Editing a minibinder against the endoribonuclease HigB

The target is HigB from Pseudomonadota: MAAAGGAQSPVNIAIRIAFMYTIRMIKSFRHKGLERFFLTGSKAGITAAHAEKLQIRLTALHAATGPGDMNAAAWKLHPLTGQTPKKQDVEGHWSIWVTGNWRLTFFFEGTDAVLVDYQDYH

The starting binder is a 78-residue miniprotein: SEKEYIIKIAKALEEEIKDKYDKDDDDDDDDDDDDDDDKKALMAIAEKIIDNPEEFMKKKSIQTVLAVLLRVYIILNR

Co-folded model of the target and the binder:
Amino acid sequence: MAAAGGAQSPVNIAIRIAFMYTIRMIKSFRHKGLERFFLTGSKAGITAAHAEKLQIRLTALHAATGPGDMNAAAWKLHPLTGQTPKKQDVEGHWSIWVTGNWRLTFFFEGTDAVLVDYQDYH
Amino acid sequence: SEKEYIIKIAKALEEEIKDKYDKDDDDDDDDDDDDDDDKKALMAIAEKIIDNPEEFMKKKSIQTVLAVLLRVYIILNR
């Protein structure tokens, strides 16, 4: 093997390490395809056309220490109460706009996002 | 120190975000700027790290700060 991954950069190694540590800071997802996308970059479980917007919003969520950090004007940060049409409890969760009717929702346990979900608001 | 490295990286990313926005702003495209707010959100992440790196590292850990900075870098260089 002439150059054991000769194009392997320190950035790729750091990305893999960061992904391992990143899991601990977004503690849980309700949406498995979104979780896979966040952890691996795989678009198989999400609408591929949404990937760029989700990547930015998930990066912001990863950095956030509370819901107020998700307050970009176009994201229309909004608290949720009660249940979704699918009867999931979202009391105390927050919602941001992604595209069309799709919303990214999350709850904060202290500085950690949990129960991250992605759903069409139809 | 680790703080100084993190601030340096965050400032470099802030400059890259500004350069990307300046090029977009120089275009004749006058459409609604949904992408502009997305780019502003990346800037806010960098500025938060620059403004209070010690507090951020205590609340999130240094590993998370580095991971966030790398994610921003990847977004800018995709």

The site is mostly helical. HigB offers a largely nonpolar stretch at Ile56, Thr59, Ala60 and Ala63, with Glu52, Lys53 and Arg57 toward one end, His62 and Thr65 toward the other, and Trp75 alongside. The binder meets it with helices 2, 3 and 4. Every structure and binding outcome here comes from computation, not experiment. Each candidate is made from the running best, initially the starting binder, and compared with it.

The first candidate combines A41M, I45V and A67S. In binder helix 2, Ala41 touches the target's Trp75, and Ile45 its Thr59, Ala60 and Ala63. In helix 4, Ala67 grazes the target's His62. In this binder, the edits do not appreciably alter predicted binding, and none is kept. Met41 extends to the target's Ala60, Met70 and Ala72, and Ser67 hydrogen-bonds to its His62, but Val45 retains only Ala63. Gains and losses may cancel.

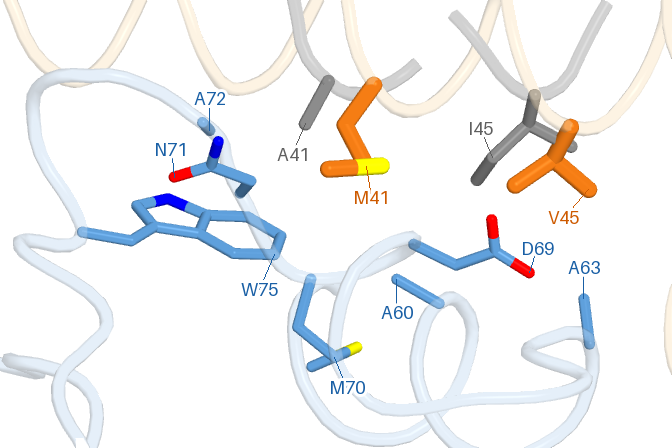
A41M and I45V near the target's Ala60, Ala63, Met70 and Trp75, with old side chains gray, new ones orange and target residues blue. The close-ups each come from a single predicted structure, whose polar contacts are dashed; a bond that most other predictions lack is treated as absent in the text.

Next come A41I, at the contact with the target's Trp75, and V72I, in helix 4 at the fringe of its Thr59. Predicted binding is down against the running best. Ile41 adds the target's Ala72, but the binder's Asp37 loses a backbone hydrogen bond, its Ile45 loses contacts, and its Asp35 nears the target's like-charged Glu52. Branched isoleucine may fit less easily than flexible methionine, though V72I could also be responsible.

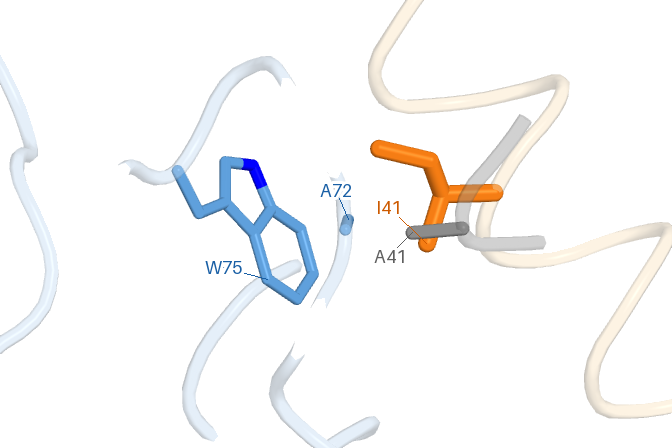
A41I beside the target's Ala72 and Trp75.

L42F, K48R and I74T follow. The binder's Leu42 rests on the target's Ile56, Lys48 forms a salt bridge with its Asp69 and a hydrogen bond to its Ala63 backbone, and Ile74 skims its Gln55. The modelled interface is plausibly much less stable, with no reliable pose to inspect. Arginine preserves the charge, so the phenylalanine's bulk is one suspect among the three edits.

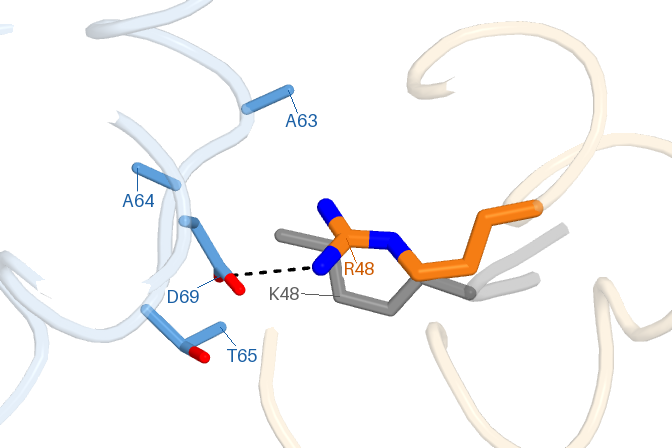
K48R near the target's Ala63 and Asp69.

Q63N and R71F both sit in helix 4. The binder's Gln63 has no steady partner, while Arg71 lies against the target's Phe19, Phe38 and Thr59 and hydrogen-bonds to the Phe38 backbone. The pair sharply reduces predicted binding, and the binder's placement becomes uncertain. Phenylalanine might seem suited to aromatic neighbors, but it cannot supply arginine's hydrogen bond.

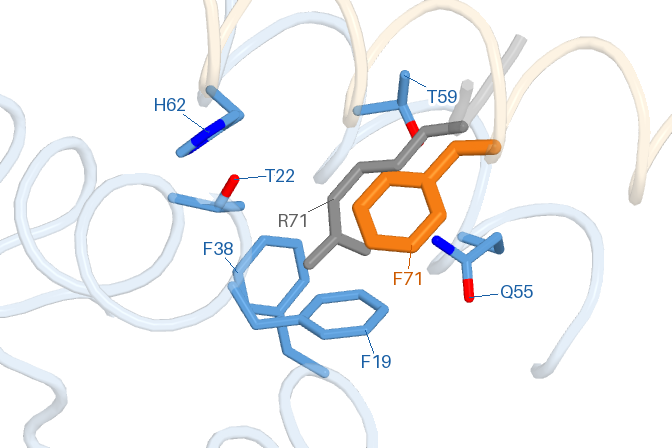
R71F among the target's Phe19, Phe38 and Thr59.

Another candidate pairs L42F, at the contact with the target's Ile56, with T64S in helix 4, where threonine touches the target's Met25 and His62. Computed binding is far down, without a dependable pose. Both candidates carrying L42F fare badly, which suggests limited room for a ring, although losing threonine's methyl group could matter too.

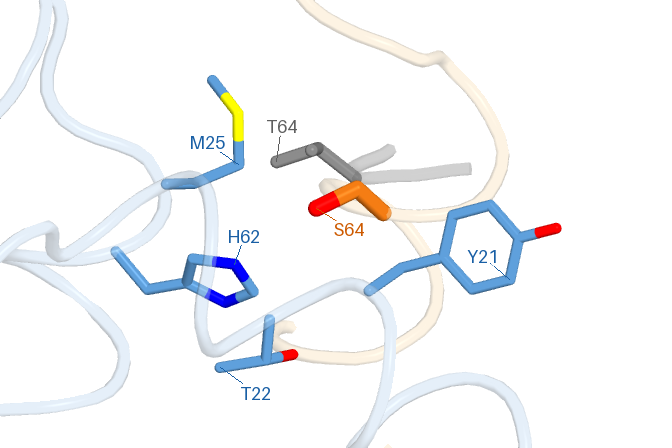
T64S, laid onto the earlier design's pose, near the target's Met25 and His62.

D35I replaces a helix 2 aspartate that forms a salt bridge with the target's Lys53, and R71F again replaces the arginine at its Phe38. The predicted interface is plausibly less stable, and its geometry is unresolved. Each edit swaps a charged group with a polar partner for plain hydrocarbon, so either could account for the drop.

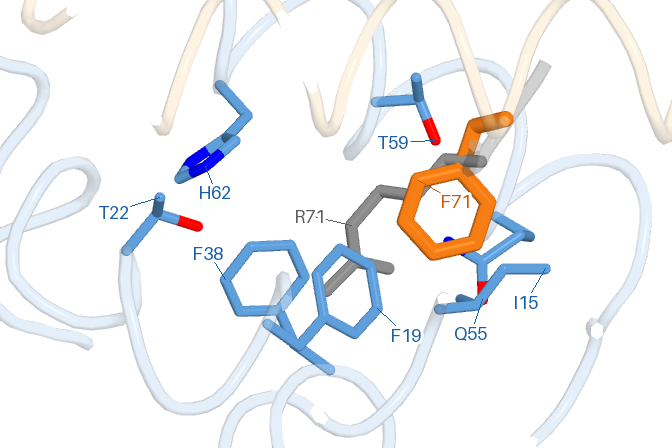
R71F with the target's Phe19, Phe38 and His62.

R71L tries leucine at that same position, together with R78Y at the binder's tail, where arginine forms a salt bridge with the target's Glu52. These edits greatly reduce predicted binding and leave no trustworthy pose. Leucine is shorter than arginine and, like phenylalanine, has nothing to offer a backbone carbonyl, which may be the shared problem.

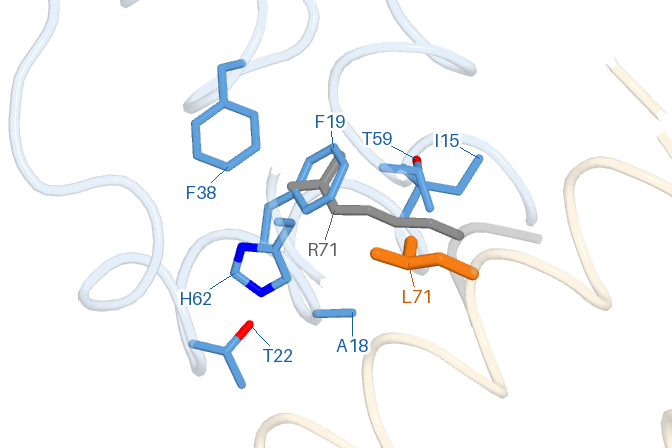
R71L near the target's Phe19, Phe38 and Thr59.

D34A, I45L and K60I arrive together. The binder's Asp34 only brushes the target's Lys53 and Ala74, and Ile45 covers the patch around its Ala60. Lys60, in binder helix 3, touches the target's Met25 and Thr65 and hydrogen-bonds to the backbone of His62, Ala64 and Thr111. Predicted binding is far down, with no clear docking arrangement. Losing the lysine's amine, which suits a cluster of carbonyls, is a likely contributor.

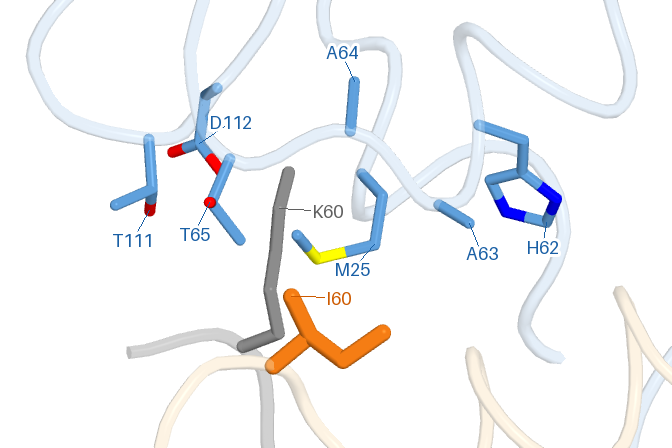
K60I near the target's His62, Ala64, Thr65 and Thr111.

A41S, K60D and R71K change the binder's contacts with the target's Trp75, its Ala64 backbone and its Phe38, respectively. The computed interface is plausibly far less stable, and no convincing pose emerges. Aspartate would offer negative charge to carbonyl oxygens, and lysine at 71 keeps the charge but lacks arginine's flat head. Their effects cannot be separated from each other or from A41S.

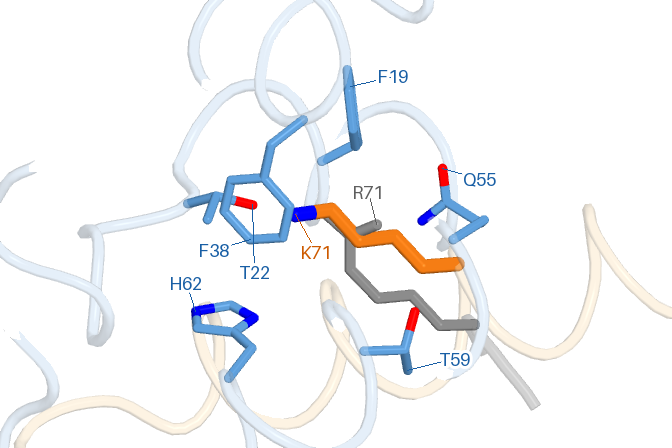
R71K beside the target's Phe19, Phe38 and Thr59.

I45S shrinks the side chain over the target's Thr59, Ala60 and Ala63, while R78Y replaces the partner of its Glu52. Predicted binding is essentially unaltered, so the running best stands. The pose shifts, Ser45 touches only the target's Ala60, and Tyr78 finds no lasting partner. Neither original side chain seems essential, which points to R71L as the costlier edit in its earlier pairing with R78Y.

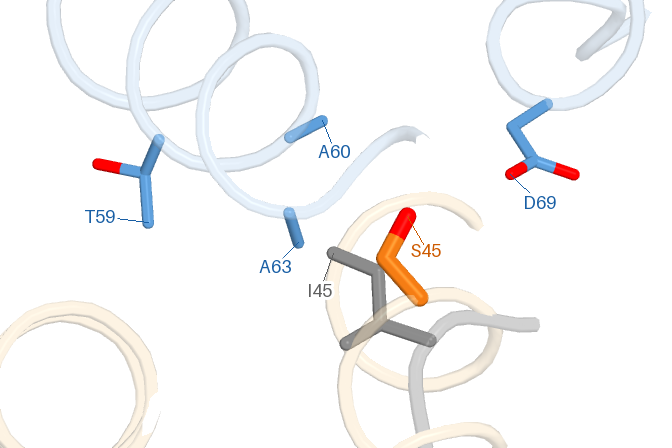
I45S facing the target's Thr59, Ala60 and Ala63.

Next are D38V, K48N and A67V. Asp38, in binder helix 2, forms salt bridges with the target's Lys53 and Arg57, touches Ile56 and hydrogen-bonds to Trp75. The binder's Lys48 pairs with the target's Asp69, and Ala67 sits at the edge of its His62. Computed binding is far down, and the pose is undetermined. Lost polar contacts or crowding by either valine could be responsible.

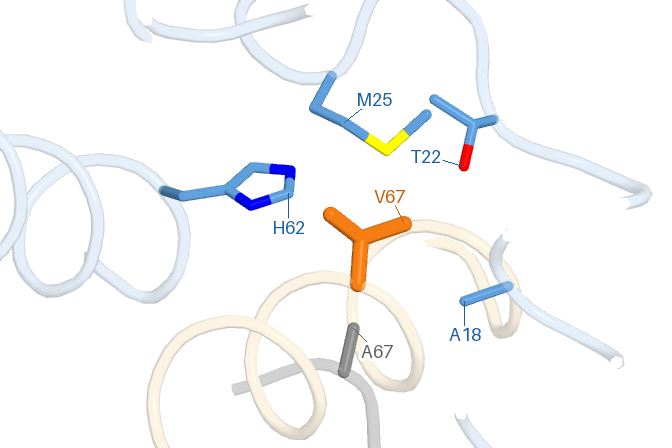
A67V near the target's Thr22, Met25 and His62.

A41M now appears alone, replacing the alanine against the target's Trp75. The modelled interface is plausibly as stable as before, and the edit is not kept. Methionine reaches the target's Met70, Asn71 and Ala72 as well, while the binder's Ile45 loses the target's Thr59. There seems to be room for a long side chain, but filling it brings no clear gain by itself.

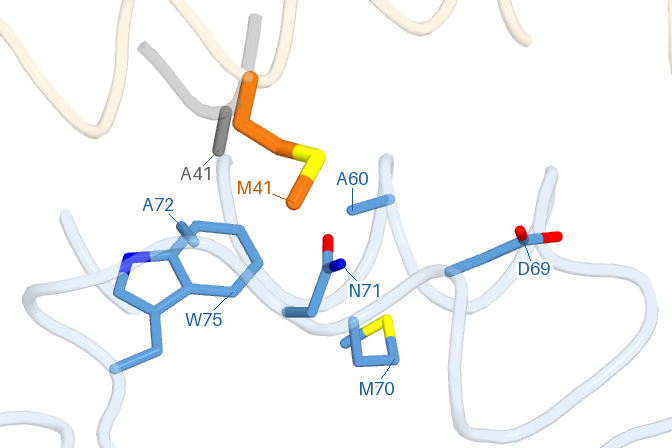
A41M beside the target's Met70, Asn71, Ala72 and Trp75.

D35E lengthens the binder's partner for the target's Lys53, and V68R replaces a helix 4 valine that sits against its His62 and Ala63. Together they strongly reduce predicted binding, and the binder has no well-defined position. D35E is chemically mild, so forcing a long, charged arginine into a small nonpolar contact is the likelier cause.

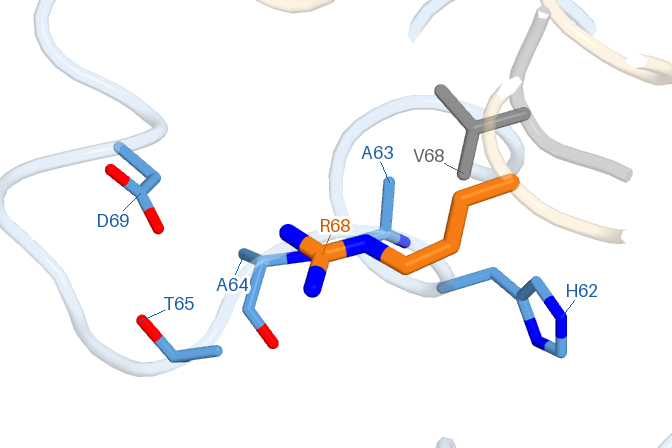
V68R near the target's His62, Ala63 and Asp69.

V68I makes a smaller change at that same valine, alongside R71L at the arginine bonded to the target's Phe38. Predicted binding is far down against the running best, again without a credible pose. Every replacement of the binder's Arg71 has accompanied a loss, though always with other edits, so this says little about isoleucine at 68.

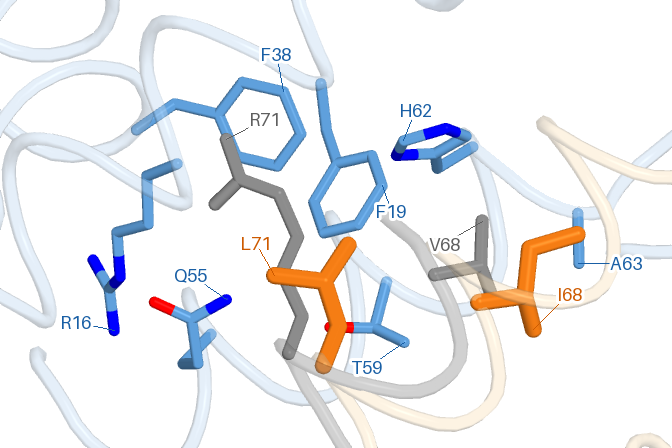
R71L and V68I near the target's Phe38, Thr59, His62 and Ala63.

D34E, D37S and A41M all lie in helix 2. The binder's Asp34 is at the margin of the target's Lys53 and Ala74, Asp37 touches Ala74 and hydrogen-bonds to its backbone, and Ala41 meets Trp75. The predicted interface is plausibly more stable, and this becomes the running best with all three edits. Glu34 forms a salt bridge with the target's Lys53, Ser37 preserves the backbone bond, and Met41 spreads across its Ala60, Met70, Ala72 and Trp75. The binder's Arg71 also gains a hydrogen bond to the target's His62. Since A41M alone changed little, glutamate's longer reach or serine's lack of charge probably contributes, perhaps in concert with the methionine.

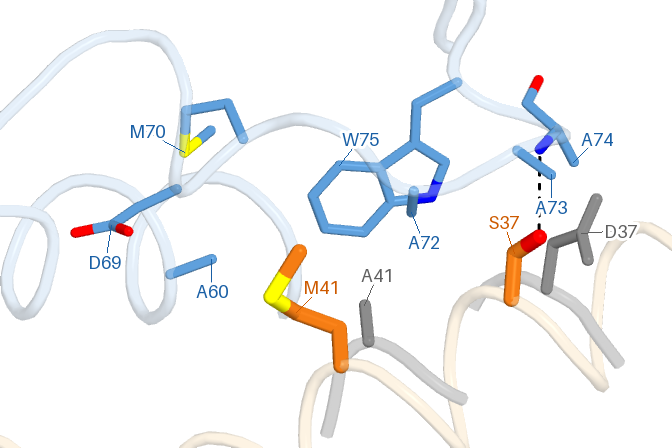
A41M and D37S near the target's Met70, Ala72, Ala74 and Trp75.

On this new background come D38I, Q63S and L66W. The binder's Asp38 now engages the target's Ile56, Arg57 and Trp75, while Gln63 and Leu66 in helix 4 have no regular partners. The edits greatly reduce predicted binding, leaving the pose in doubt. Like valine earlier, isoleucine puts a branched, nonpolar group at 38 near the target's charged Arg57, though the bulky tryptophan may be disruptive too.

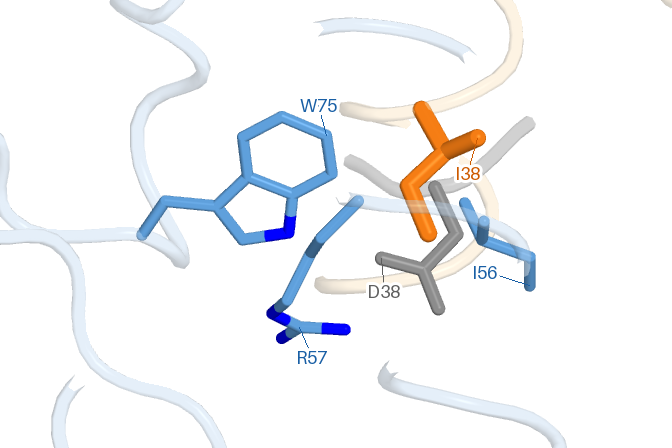
D38I beside the target's Ile56, Arg57 and Trp75.

A67S and R78Q change two peripheral binder residues: Ala67 grazes the target's His62, and Arg78 now only skims its Glu52. Predicted binding is up, and both edits enter the running best. Ser67 hydrogen-bonds to the target's His62 as the binder's Arg71 lets go of it, and Gln78 lies lightly against the target's Gln55. A small hydroxyl plausibly suits the histidine, but A67S was also in the first candidate, which gained nothing, so the credit remains shared.

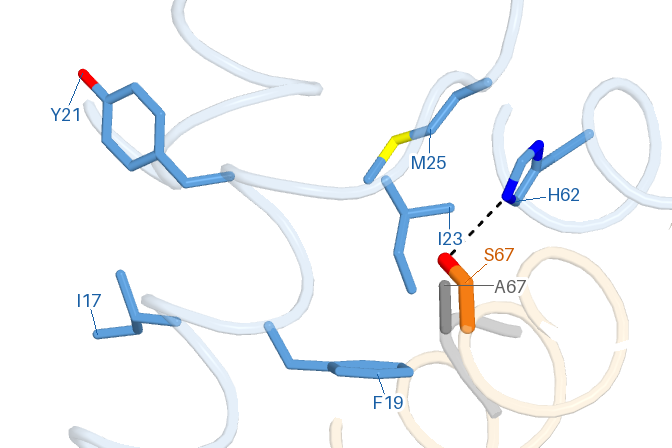
A67S near the target's Met25 and His62.

E16Q in helix 1 and D22E in a loop alter binder residues with no consistent target contact, while Q63N shortens a glutamine that now touches the target's Ile23. The modelled interface is plausibly as stable as before, and these edits are dropped. None of the new residues holds a contact. The tolerance for Q63N suggests that R71F drove the loss when those two were paired, although the background differs.

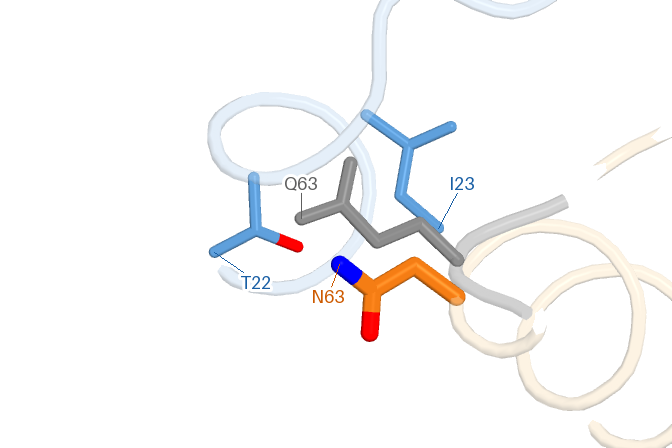
Q63N near the target's Thr22 and Ile23.

D38S is a single edit, replacing the aspartate that touches the target's Ile56, forms a salt bridge with Arg57 and hydrogen-bonds to Trp75. It boosts predicted binding and is carried forward. Ser38 keeps only the Ile56 contact, and the binder's Glu34 trades its salt bridge with the target's Lys53 for one with Arg57. The contacts alone do not explain the gain. A small polar group may be easier to bury here than a carboxylate, while avoiding the greasy bulk of valine or isoleucine.

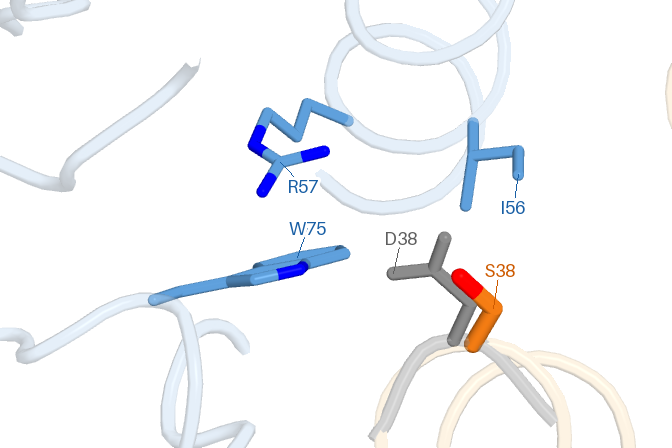
D38S beside the target's Ile56, Arg57 and Trp75.

That candidate is the overall best. It carries D34E, D37S, D38S, A41M, A67S and R78Q, and has a confidently modelled interface with predicted binding far better than the start: SEKEYIIKIAKALEEEIKDKYDKDDDDDDDDDDEDDSSKKMLMAIAEKIIDNPEEFMKKKSIQTVLSVLLRVYIILNQ

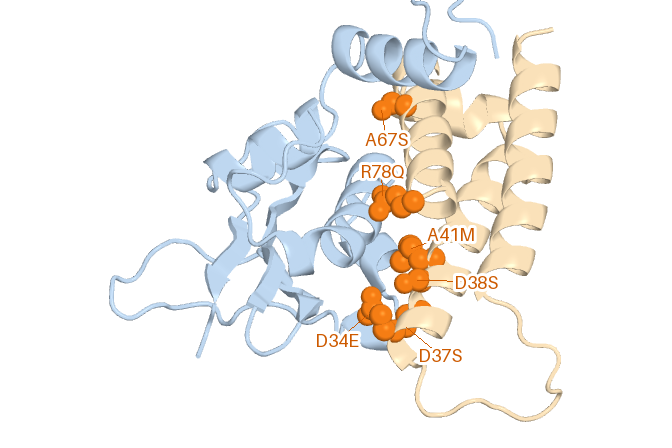
The whole final complex, with the target pale blue, the binder pale orange and side chains that differ from the start as orange spheres.

The predictions favor a binder that hydrogen-bonds to HigB's backbone on either side of a modest nonpolar core. The binder's Arg71 reaches the target's Phe38, and its Lys60 reaches His62 and Ala64. Both look worth keeping, although neither was replaced alone. Between them and helix 2, the binder's Ile45, Val68 and Ile75 cover the stretch from the target's Ile56 to Ala63, with position 45 tolerating smaller residues.

In helix 2, the predictions favor glutamate at 34 near the target's Lys53 and Arg57, small uncharged serines at 37 and 38, methionine at 41 beside its Trp75, and lysine retained at 48 for its Asp69. Serine at 67 suits the target's His62, and position 78 need not be charged. Of the retained edits, only D38S shows a predicted gain on its own. The changes to avoid, all judged from combinations, are replacing Lys60 or Arg71, branched nonpolar residues at 38, phenylalanine at 42 and arginine at 68.